Researcher: What surface of the target does the binder cover?

Modeller: A largely helical face of the vesicle transport protein USE1 from Obtectomera, where leucines, methionines and a tyrosine lie among charged and polar residues. The structures and outcomes here are model predictions, so experiments might show different effects on binding.

Researcher: The target sequence, possibly a single domain, is: MAVEGPERPKPLPVAKKSRMEMNVRLLLNKCELMAKQEPIDNNCRLEQYVETLTEMIAELKTSKDKPPKEQLAEYIKRASFLKGVVQTASLNTPSEKVCIIFP

The starting minibinder, 88 residues long, is: GEIEKELEEFKKELLRSDPKNMRRLIIIALNKFSPSKEGVRALLKLAKEIERELEKRKEKKLVLYVQILIDLVEEQLKIFEEEEEEEE

This is the structural model for those sequences.
Amino acid sequence: MAVEGPERPKPLPVAKKSRMEMNVRLLLNKCELMAKQEPIDNNCRLEQYVETLTEMIAELKTSKDKPPKEQLAEYIKRASFLKGVVQTASLNTPSEKVCIIFP
Amino acid sequence: GEIEKELEEFKKELLRSDPKNMRRLIIIALNKFSPSKEGVRALLKLAKEIERELEKRKEKKLVLYVQILIDLVEEQLKIFEEEEEEEE
């Protein structure tokens, strides 16, 4: 099953990502780590990270350096999952709900 | 130079921003200073200064936004280091 080996790497021009896209990827990784480690304890922190992530993806969608549709769809799917994690944590932890409403 | 001038303006805007404006500013800073390792290092230093100041002011929500900036800049430095090793 592991077909990793020295497979055909991506073409050179497509392999380089814009700085905006790299920032999206980095924030996705951070959010996913936070959700995995402490999904209920730091809902306020994760919520702010996910809100920032959403705005960055929106800017990437309108950028001249927009990634291919398949890649962009993956970013959107991962962000939607994180939004769901934040929303679910709010429902399951009433004392944590205040954090979501904070101005 | 230009980087120092831009960072000073950035610092002033961050220290007087509300949460929505701060989120917008950190995204702008990430995009503007990412092209060079020197710019990313300068931004990291400034962001940590701002984090300390906001903590003194007890601005918990703003600290969180600055921590997003710090997290991403630290990861960008790792990428610069890794890209140099790969290009060898």
């Amino acid at each position: 099953m592991a077909v990793e080996g020295p497979e055909r790497p991506k073409p050179l021009p497509v392999a380089k990502k814009s700085r905006m896209e790299m920032n999206v990827r980095l924030l996705l990784n951070k959010c996913e780590l936070m959700a995995k480690q402490e999904p209920i304890d730091n809902n306020c922190r994760l919520e702010q990270y996910v809100e920032t992530l959403t705005e960055m993806i929106a800017e990437l969608k309108t950028s001249k350096d927009k990634p291919p549709k398949e890649q962009l769809a993956e970013y959107i799917k991962r962000a939607s999952f994180l939004k769901g994690v934040v929303q679910t944590a709010s429902l399951n932890t009433p004392s944590e709900k205040v954090c979501i409403i904070f101005p | 130079g230009e980087i120092e001038k831009e960072l000073e303006e950035f610092k002033k805007e961050l220290l007087r921003s509300d949460p929505k404006n701060m989120r917008r500013l950190i995204i702008i800073a990430l995009n503007k200073f990412s092209p060079s390792k020197e710019g990313v290092r300068a931004l990291l230093k400034l962001a940590k200064e701002i984090e300390r100041e906001l903590e003194k002011r007890k601005e918990k929500k703003l600290v969180l936004y600055v921590q997003i900036l710090i997290d991403l800049v630290e990861e960008q430095l790792k990428i610069f280091e890794e890209e140099e090793e790969e290009e060898e």

Each trial changes the best design so far, the parent. What happens with lysine in place of binder Arg23 and serine in place of Gln76?

Modeller: Arg23, on the binder's second helix, forms salt bridges with target Glu51 and Glu55. Gln76, on the fourth, hydrogen bonds to target Asn23 and touches Leu26. The score is essentially level, so the parent stays. Lysine keeps both bridges, while serine hardly reaches the target. New hydrogen bonds to target Arg19 and Glu59 may compensate.

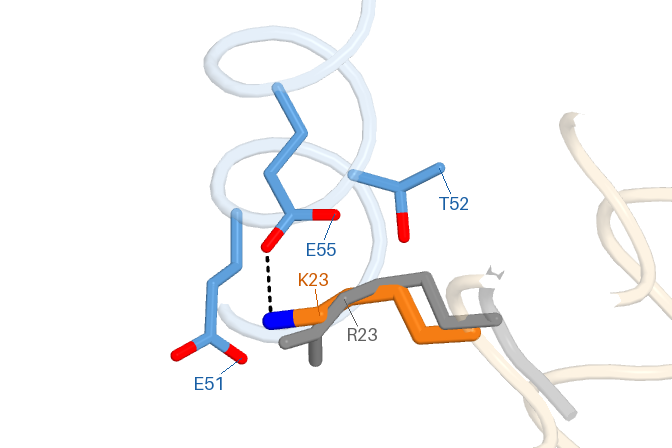
Lysine in place of Arg23 beside target Glu51, Thr52 and Glu55, with the old side chain gray, the new one orange and target residues blue. Each close-up shows one of several predicted models, with close polar atoms joined by dashes; some don't hold up in repeat predictions, and the text doesn't count them.

Researcher: And phenylalanine in place of binder Leu30, with lysine in place of Gln67?

Modeller: Leu30 rests against target Asn23, and Gln67 hydrogen bonds to target Arg45. The variant is far inferior by the score. Phenylalanine still touches Asn23, but the bonds to Arg45 and from binder Gln76 to Asn23 disappear. Lysine may be unwelcome near a positive arginine, though the ring could share the blame.

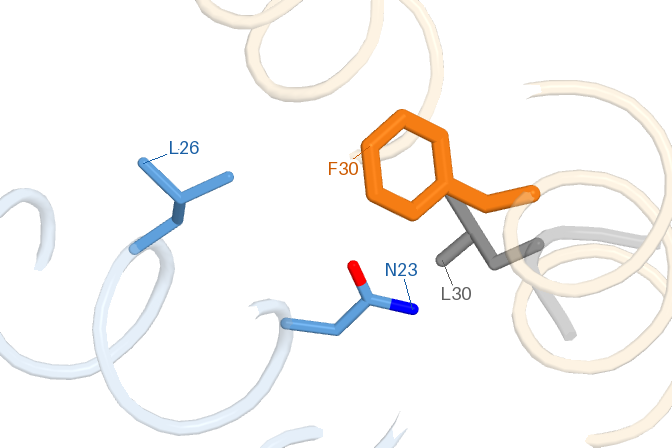
Phenylalanine in place of Leu30, with target Asn23 and Leu26.

Researcher: What about tryptophan in place of binder Gln67 and leucine in place of Phe80?

Modeller: Gln67 has that bond to Arg45, while Phe80 only grazes target Arg19. This pair is superior by the score and becomes the parent. Tryptophan lies against target Arg45, Ile101 and Pro103, and its backbone bonds to Tyr49. Binder Asp71 gains a salt bridge with Arg45. Leu80 makes no lasting contact, so the broad ring is the likelier contributor, though it is not tested alone.

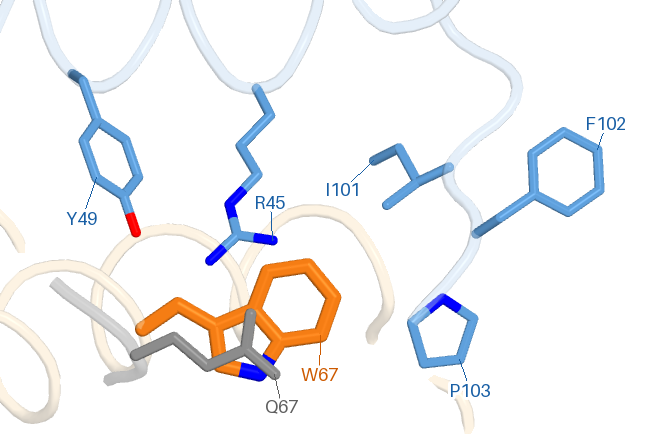
Tryptophan in place of Gln67, with target Arg45, Tyr49, Ile101, Phe102 and Pro103.

Researcher: How does the binder fare with glycine in place of Pro35 and tryptophan in place of Gln76?

Modeller: Pro35, in a loop, touches target Arg19, and Gln76 bonds to target Asn23. By the score the result is superior, and both changes carry forward. Tryptophan keeps the Asn23 bond and covers target Met22 and Leu26, plausibly because it combines a hydrogen bond donor with a large nonpolar face. Glycine scarcely meets Arg19, but the backbone of binder Lys32 now bonds to it, so either change could help.

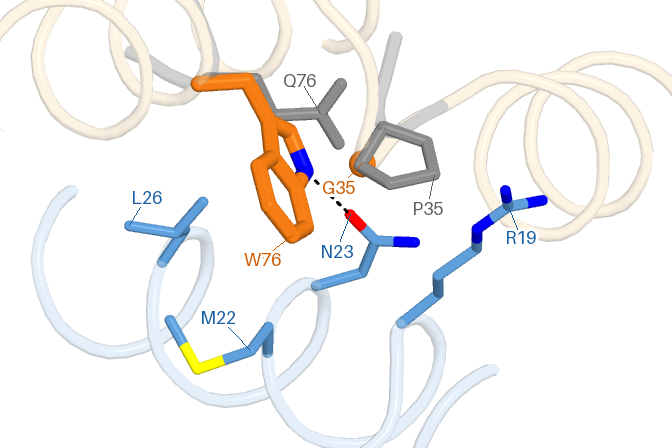
Tryptophan in place of Gln76 and glycine in place of Pro35, with target Arg19, Met22, Asn23 and Leu26.

Researcher: Suppose the binder has isoleucine in place of Arg24 and tyrosine in place of Asp71?

Modeller: Arg24 just brushes target Glu55. Asp71 bridges to target Lys30 and Arg45 and hydrogen bonds to Tyr49. The outcome is inferior by the score. Isoleucine has no stable contact. Tyrosine touches target Leu26 and Lys30 and bonds to the Leu26 backbone, but both salt bridges go. A site between two positive residues probably prefers an acid.

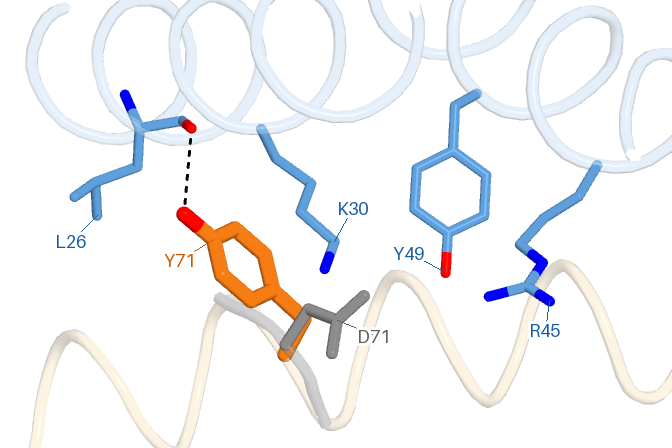
Tyrosine in place of Asp71, with target Leu26, Lys30, Arg45 and Tyr49.

Researcher: What of tyrosine in place of binder Ile27 and methionine in place of Trp76?

Modeller: Ile27 sits against target Thr52, Glu55 and Met56, while Trp76 spans Met22, Asn23 and Leu26. The score makes this far inferior. Tyrosine trades Glu55 for Glu59, and methionine keeps only Leu26. Less coverage at 76, a lost hydrogen bond and an awkwardly large ring at 27 may all contribute.

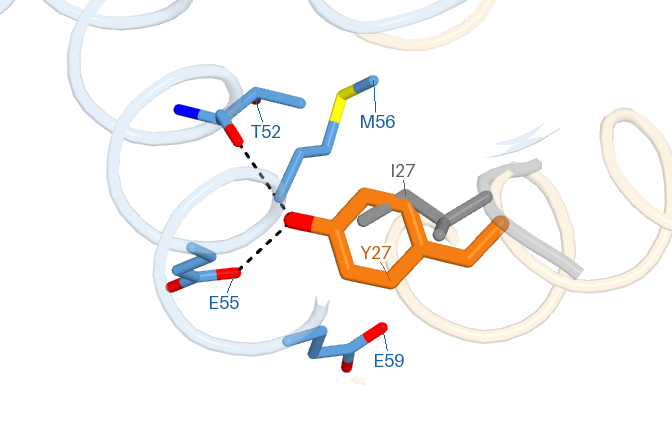
Tyrosine in place of Ile27, with target Thr52, Glu55, Met56 and Glu59.

Researcher: And lysine in place of binder Ile68, with isoleucine in place of Leu72?

Modeller: Both lie on the fourth helix, Ile68 against target Tyr49 and Thr52, and Leu72 against target Leu26 and Leu27. The pair is far inferior by the score, and the binder has no reliable predicted placement. With no new contacts to read, I can only suspect that burying a charge at 68 is costly. The different branching at 72 could also matter.

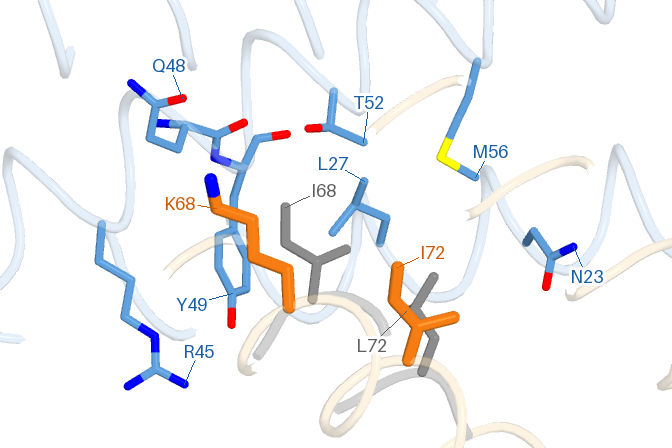
Lysine in place of Ile68 and isoleucine in place of Leu72, laid onto the parent's pose, with target residues including Leu27, Tyr49 and Thr52.

Researcher: What comes of methionine in place of binder Arg23 and glutamine in place of Leu64?

Modeller: Arg23 pairs with target Glu51 and Glu55 and touches Thr52. Leu64 lies along target Arg45 and Gln48. The variant ties by the score and is not kept. Both replacements touch the same neighbours, and binder Tyr65 gains a hydrogen bond to Glu51. The salt bridges appear dispensable here, perhaps because a long side chain supplies enough contact without charge.

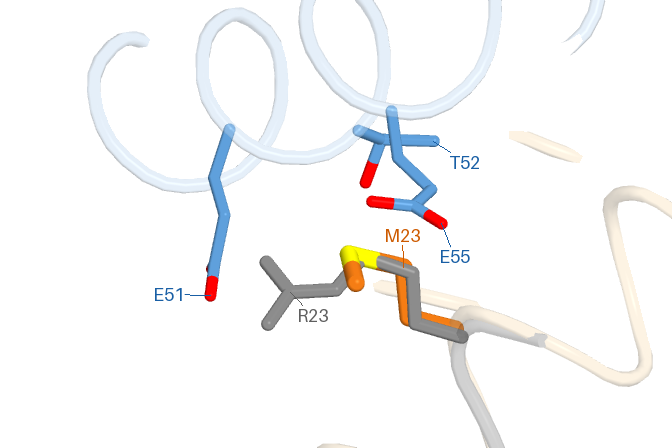
Methionine in place of Arg23, with target Glu51, Thr52 and Glu55.

Researcher: How about methionine in place of binder Ile27 and glutamine in place of Asp71?

Modeller: Ile27 touches target Thr52, Glu55 and Met56, and Asp71 links Lys30, Arg45 and Tyr49. This is inferior by the score. Methionine leaves Thr52 for Glu59. Glutamine still bonds to Tyr49 but cannot form salt bridges, and several backbone hydrogen bonds vanish elsewhere. That again suggests the charge matters, although the shift at 27 may cost something too.

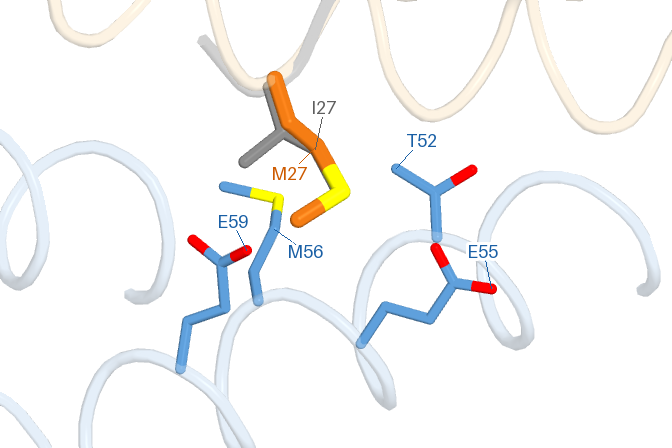
Methionine in place of Ile27, with target Thr52, Glu55, Met56 and Glu59.

Researcher: And leucine in place of binder Ile27, with lysine in place of Leu72?

Modeller: Ile27 has the same three partners, and Leu72 meets target Leu26 and Leu27. By the score, the variant is far inferior. The prediction settles on no trustworthy arrangement of the two chains. Lysine is a poor chemical match for two leucines, but its effect cannot be separated from the altered shape at 27.

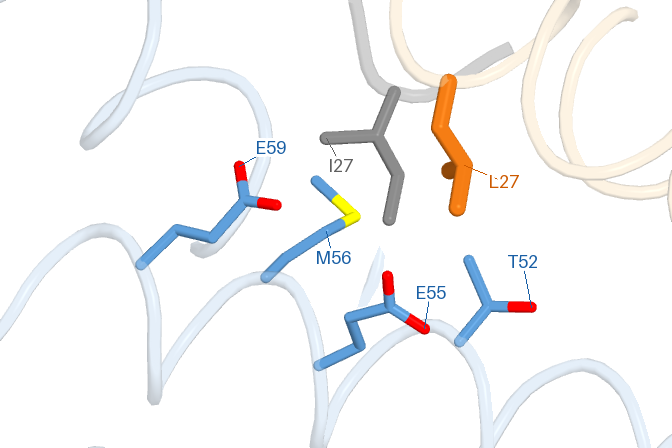
Leucine in place of Ile27, laid onto the parent's pose, with target Thr52, Glu55, Met56 and Glu59.

Researcher: What happens with threonine in place of binder Ser34 and leucine in place of Tyr65?

Modeller: Ser34, in a loop, bonds through its backbone to target Arg19, and Tyr65 hydrogen bonds to target Gln48. The pair is superior by the score and is the new parent. Threonine only skims Arg19, while leucine nestles against Gln48. Binder Lys61 also reaches Gln48, and Arg23 gains bonds to Gln48 and Thr52. The smaller residue at 65 may let its neighbours settle closer, but other interactions are lost, including Asp71's bridge to target Lys30, so the contacts explain this only partly.

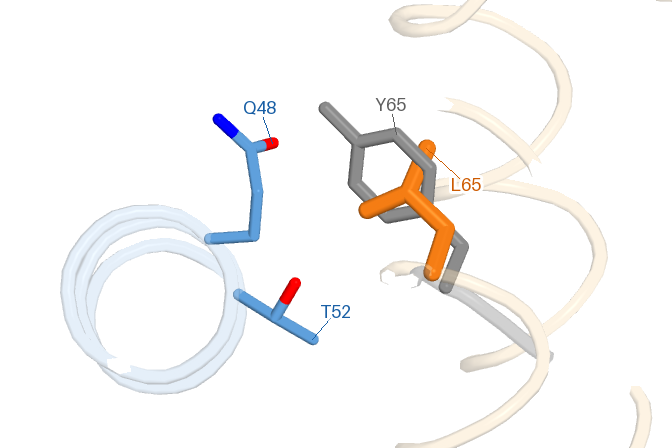
Leucine in place of Tyr65, with target Gln48 and Thr52.

Researcher: What about phenylalanine in place of binder Leu72 and glycine in place of Ile79?

Modeller: In this parent, Leu72 touches target Leu27, and Ile79 touches Leu26. The result is far inferior by the score. Phenylalanine reaches target Asn23, Leu26 and Leu27, but glycine offers no steady contact, and binder Glu75 loses its salt bridge with target Lys30. The ring may crowd the interface, and glycine tends to weaken a helix.

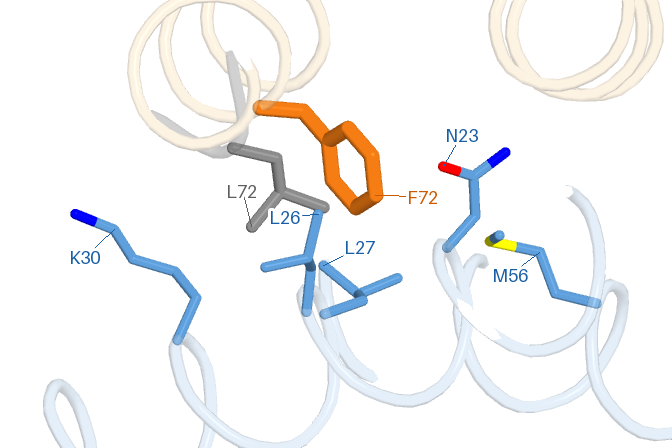
Phenylalanine in place of Leu72, with target Asn23, Leu26, Leu27, Lys30 and Met56.

Researcher: And tyrosine in place of binder Trp67, with lysine in place of Leu72?

Modeller: Trp67 lies on target Arg45 and bonds through its backbone to Tyr49, while Leu72 meets target Leu27. The score rates this inferior. Tyrosine keeps Arg45 but loses the bond. Lysine fits against Leu26 and Leu27 this time, so it does not always prevent docking. However, binder Asp71 and Glu75 both lose target Lys30, perhaps because the added positive charge displaces it.

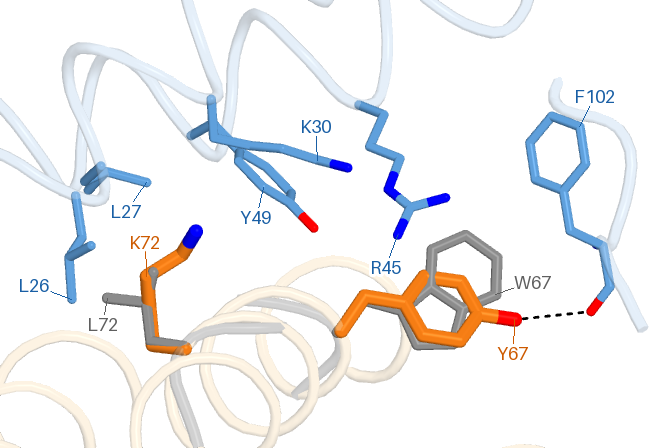
Lysine in place of Leu72 and tyrosine in place of Trp67, with the old binder laid onto the new pose and target residues including Leu27, Lys30 and Arg45.

Researcher: How do histidine in place of binder Ile27 and methionine in place of Ile79 fare?

Modeller: Ile27 covers target Thr52, Glu55 and Met56, and Ile79 touches Leu26. Together they are inferior by the score. Methionine adds target Met22, but histidine misses Thr52. Binder Arg23 loses its Thr52 bond, and Glu75 its bridge to Lys30. Isoleucine's compact, branched shape may suit 27 best, though every replacement there comes with another change.

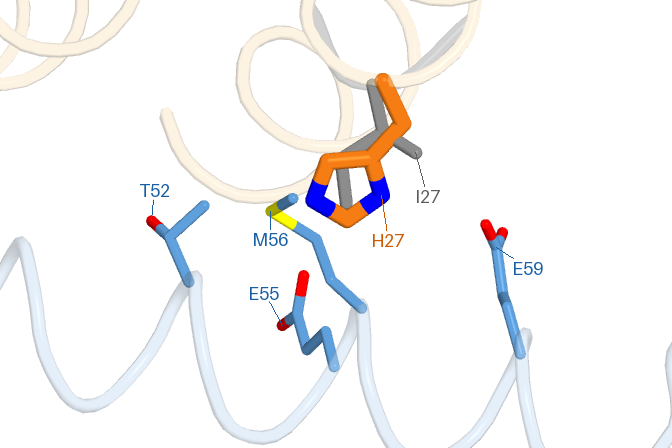
Histidine in place of Ile27, with target Thr52, Glu55, Met56 and Glu59.

Researcher: What of serine in place of binder Lys32 and arginine in place of Lys58?

Modeller: Lys32 has only a glancing contact with target Arg19, and Lys58, in a loop, has no persistent partner. The score hardly moves, and the parent stands. Neither replacement engages the target, which probably explains the indifference.

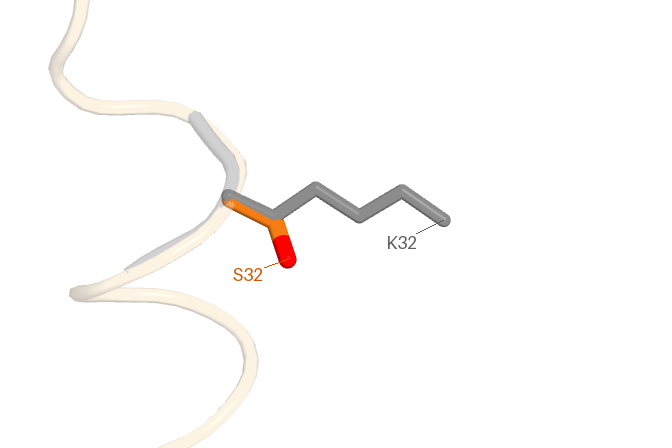
Serine in place of Lys32, with the old binder laid onto the new pose and no target residue near enough to draw.

Researcher: And aspartate in place of binder Asn31, with phenylalanine in place of Trp67?

Modeller: Asn31 bonds to target Asn23 and, through its backbone, to Arg19. Trp67 engages target Arg45 and Tyr49. The variant is on a par by the score, so it is not adopted. Aspartate keeps only the Arg19 bond, while phenylalanine preserves both of tryptophan's interactions. A smaller aromatic ring seems sufficient here.

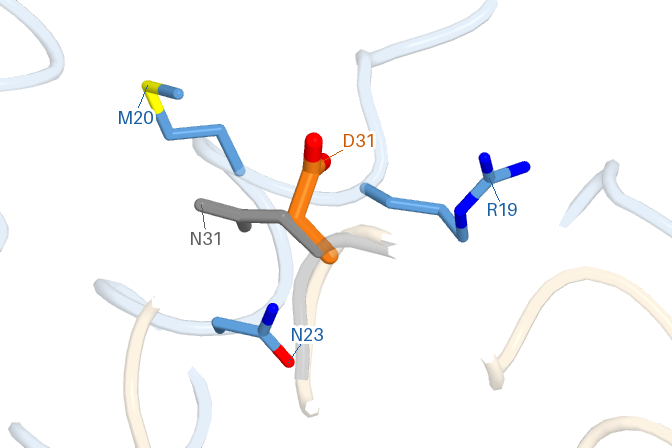
Aspartate in place of Asn31, with the old binder laid onto the new pose and target Arg19, Met20 and Asn23.

Researcher: Which design is best overall?

Modeller: The current parent, carrying Thr34, Gly35, Leu65, Trp67, Trp76 and Leu80. It is far superior to the start by the score, and its interface is predicted with confidence.

Its sequence is: GEIEKELEEFKKELLRSDPKNMRRLIIIALNKFTGSKEGVRALLKLAKEIERELEKRKEKKLVLLVWILIDLVEEWLKILEEEEEEEE

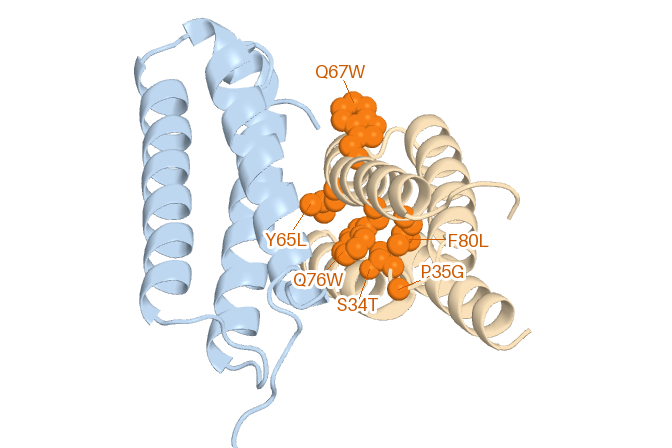
The final complex, with the target pale blue, the binder pale orange and side chains that differ from the start as orange spheres.

Researcher: What does this target want from a binder?

Modeller: With the caution that all changes come in pairs, the predictions favor a nonpolar core: binder Ile27 against target Thr52 and Met56, Ile68 against Tyr49 and Thr52, Leu72 against Leu27, and Ile79 against Leu26. Around it they favor tryptophan or phenylalanine at 67 over target Arg45, tryptophan at 76 across Met22, Asn23 and Leu26, and leucine at 65 beside Gln48. Acids at binder 71 and 75 complement target Arg45 and Lys30.

Binder positions 23, 31, 32, 58 and 64 appear more tolerant. The predictions argue against lysine at 67, 68 or 72, removing the charge at 71, reshaping Ile27, bulky rings at 30 or 72, and glycine at 79.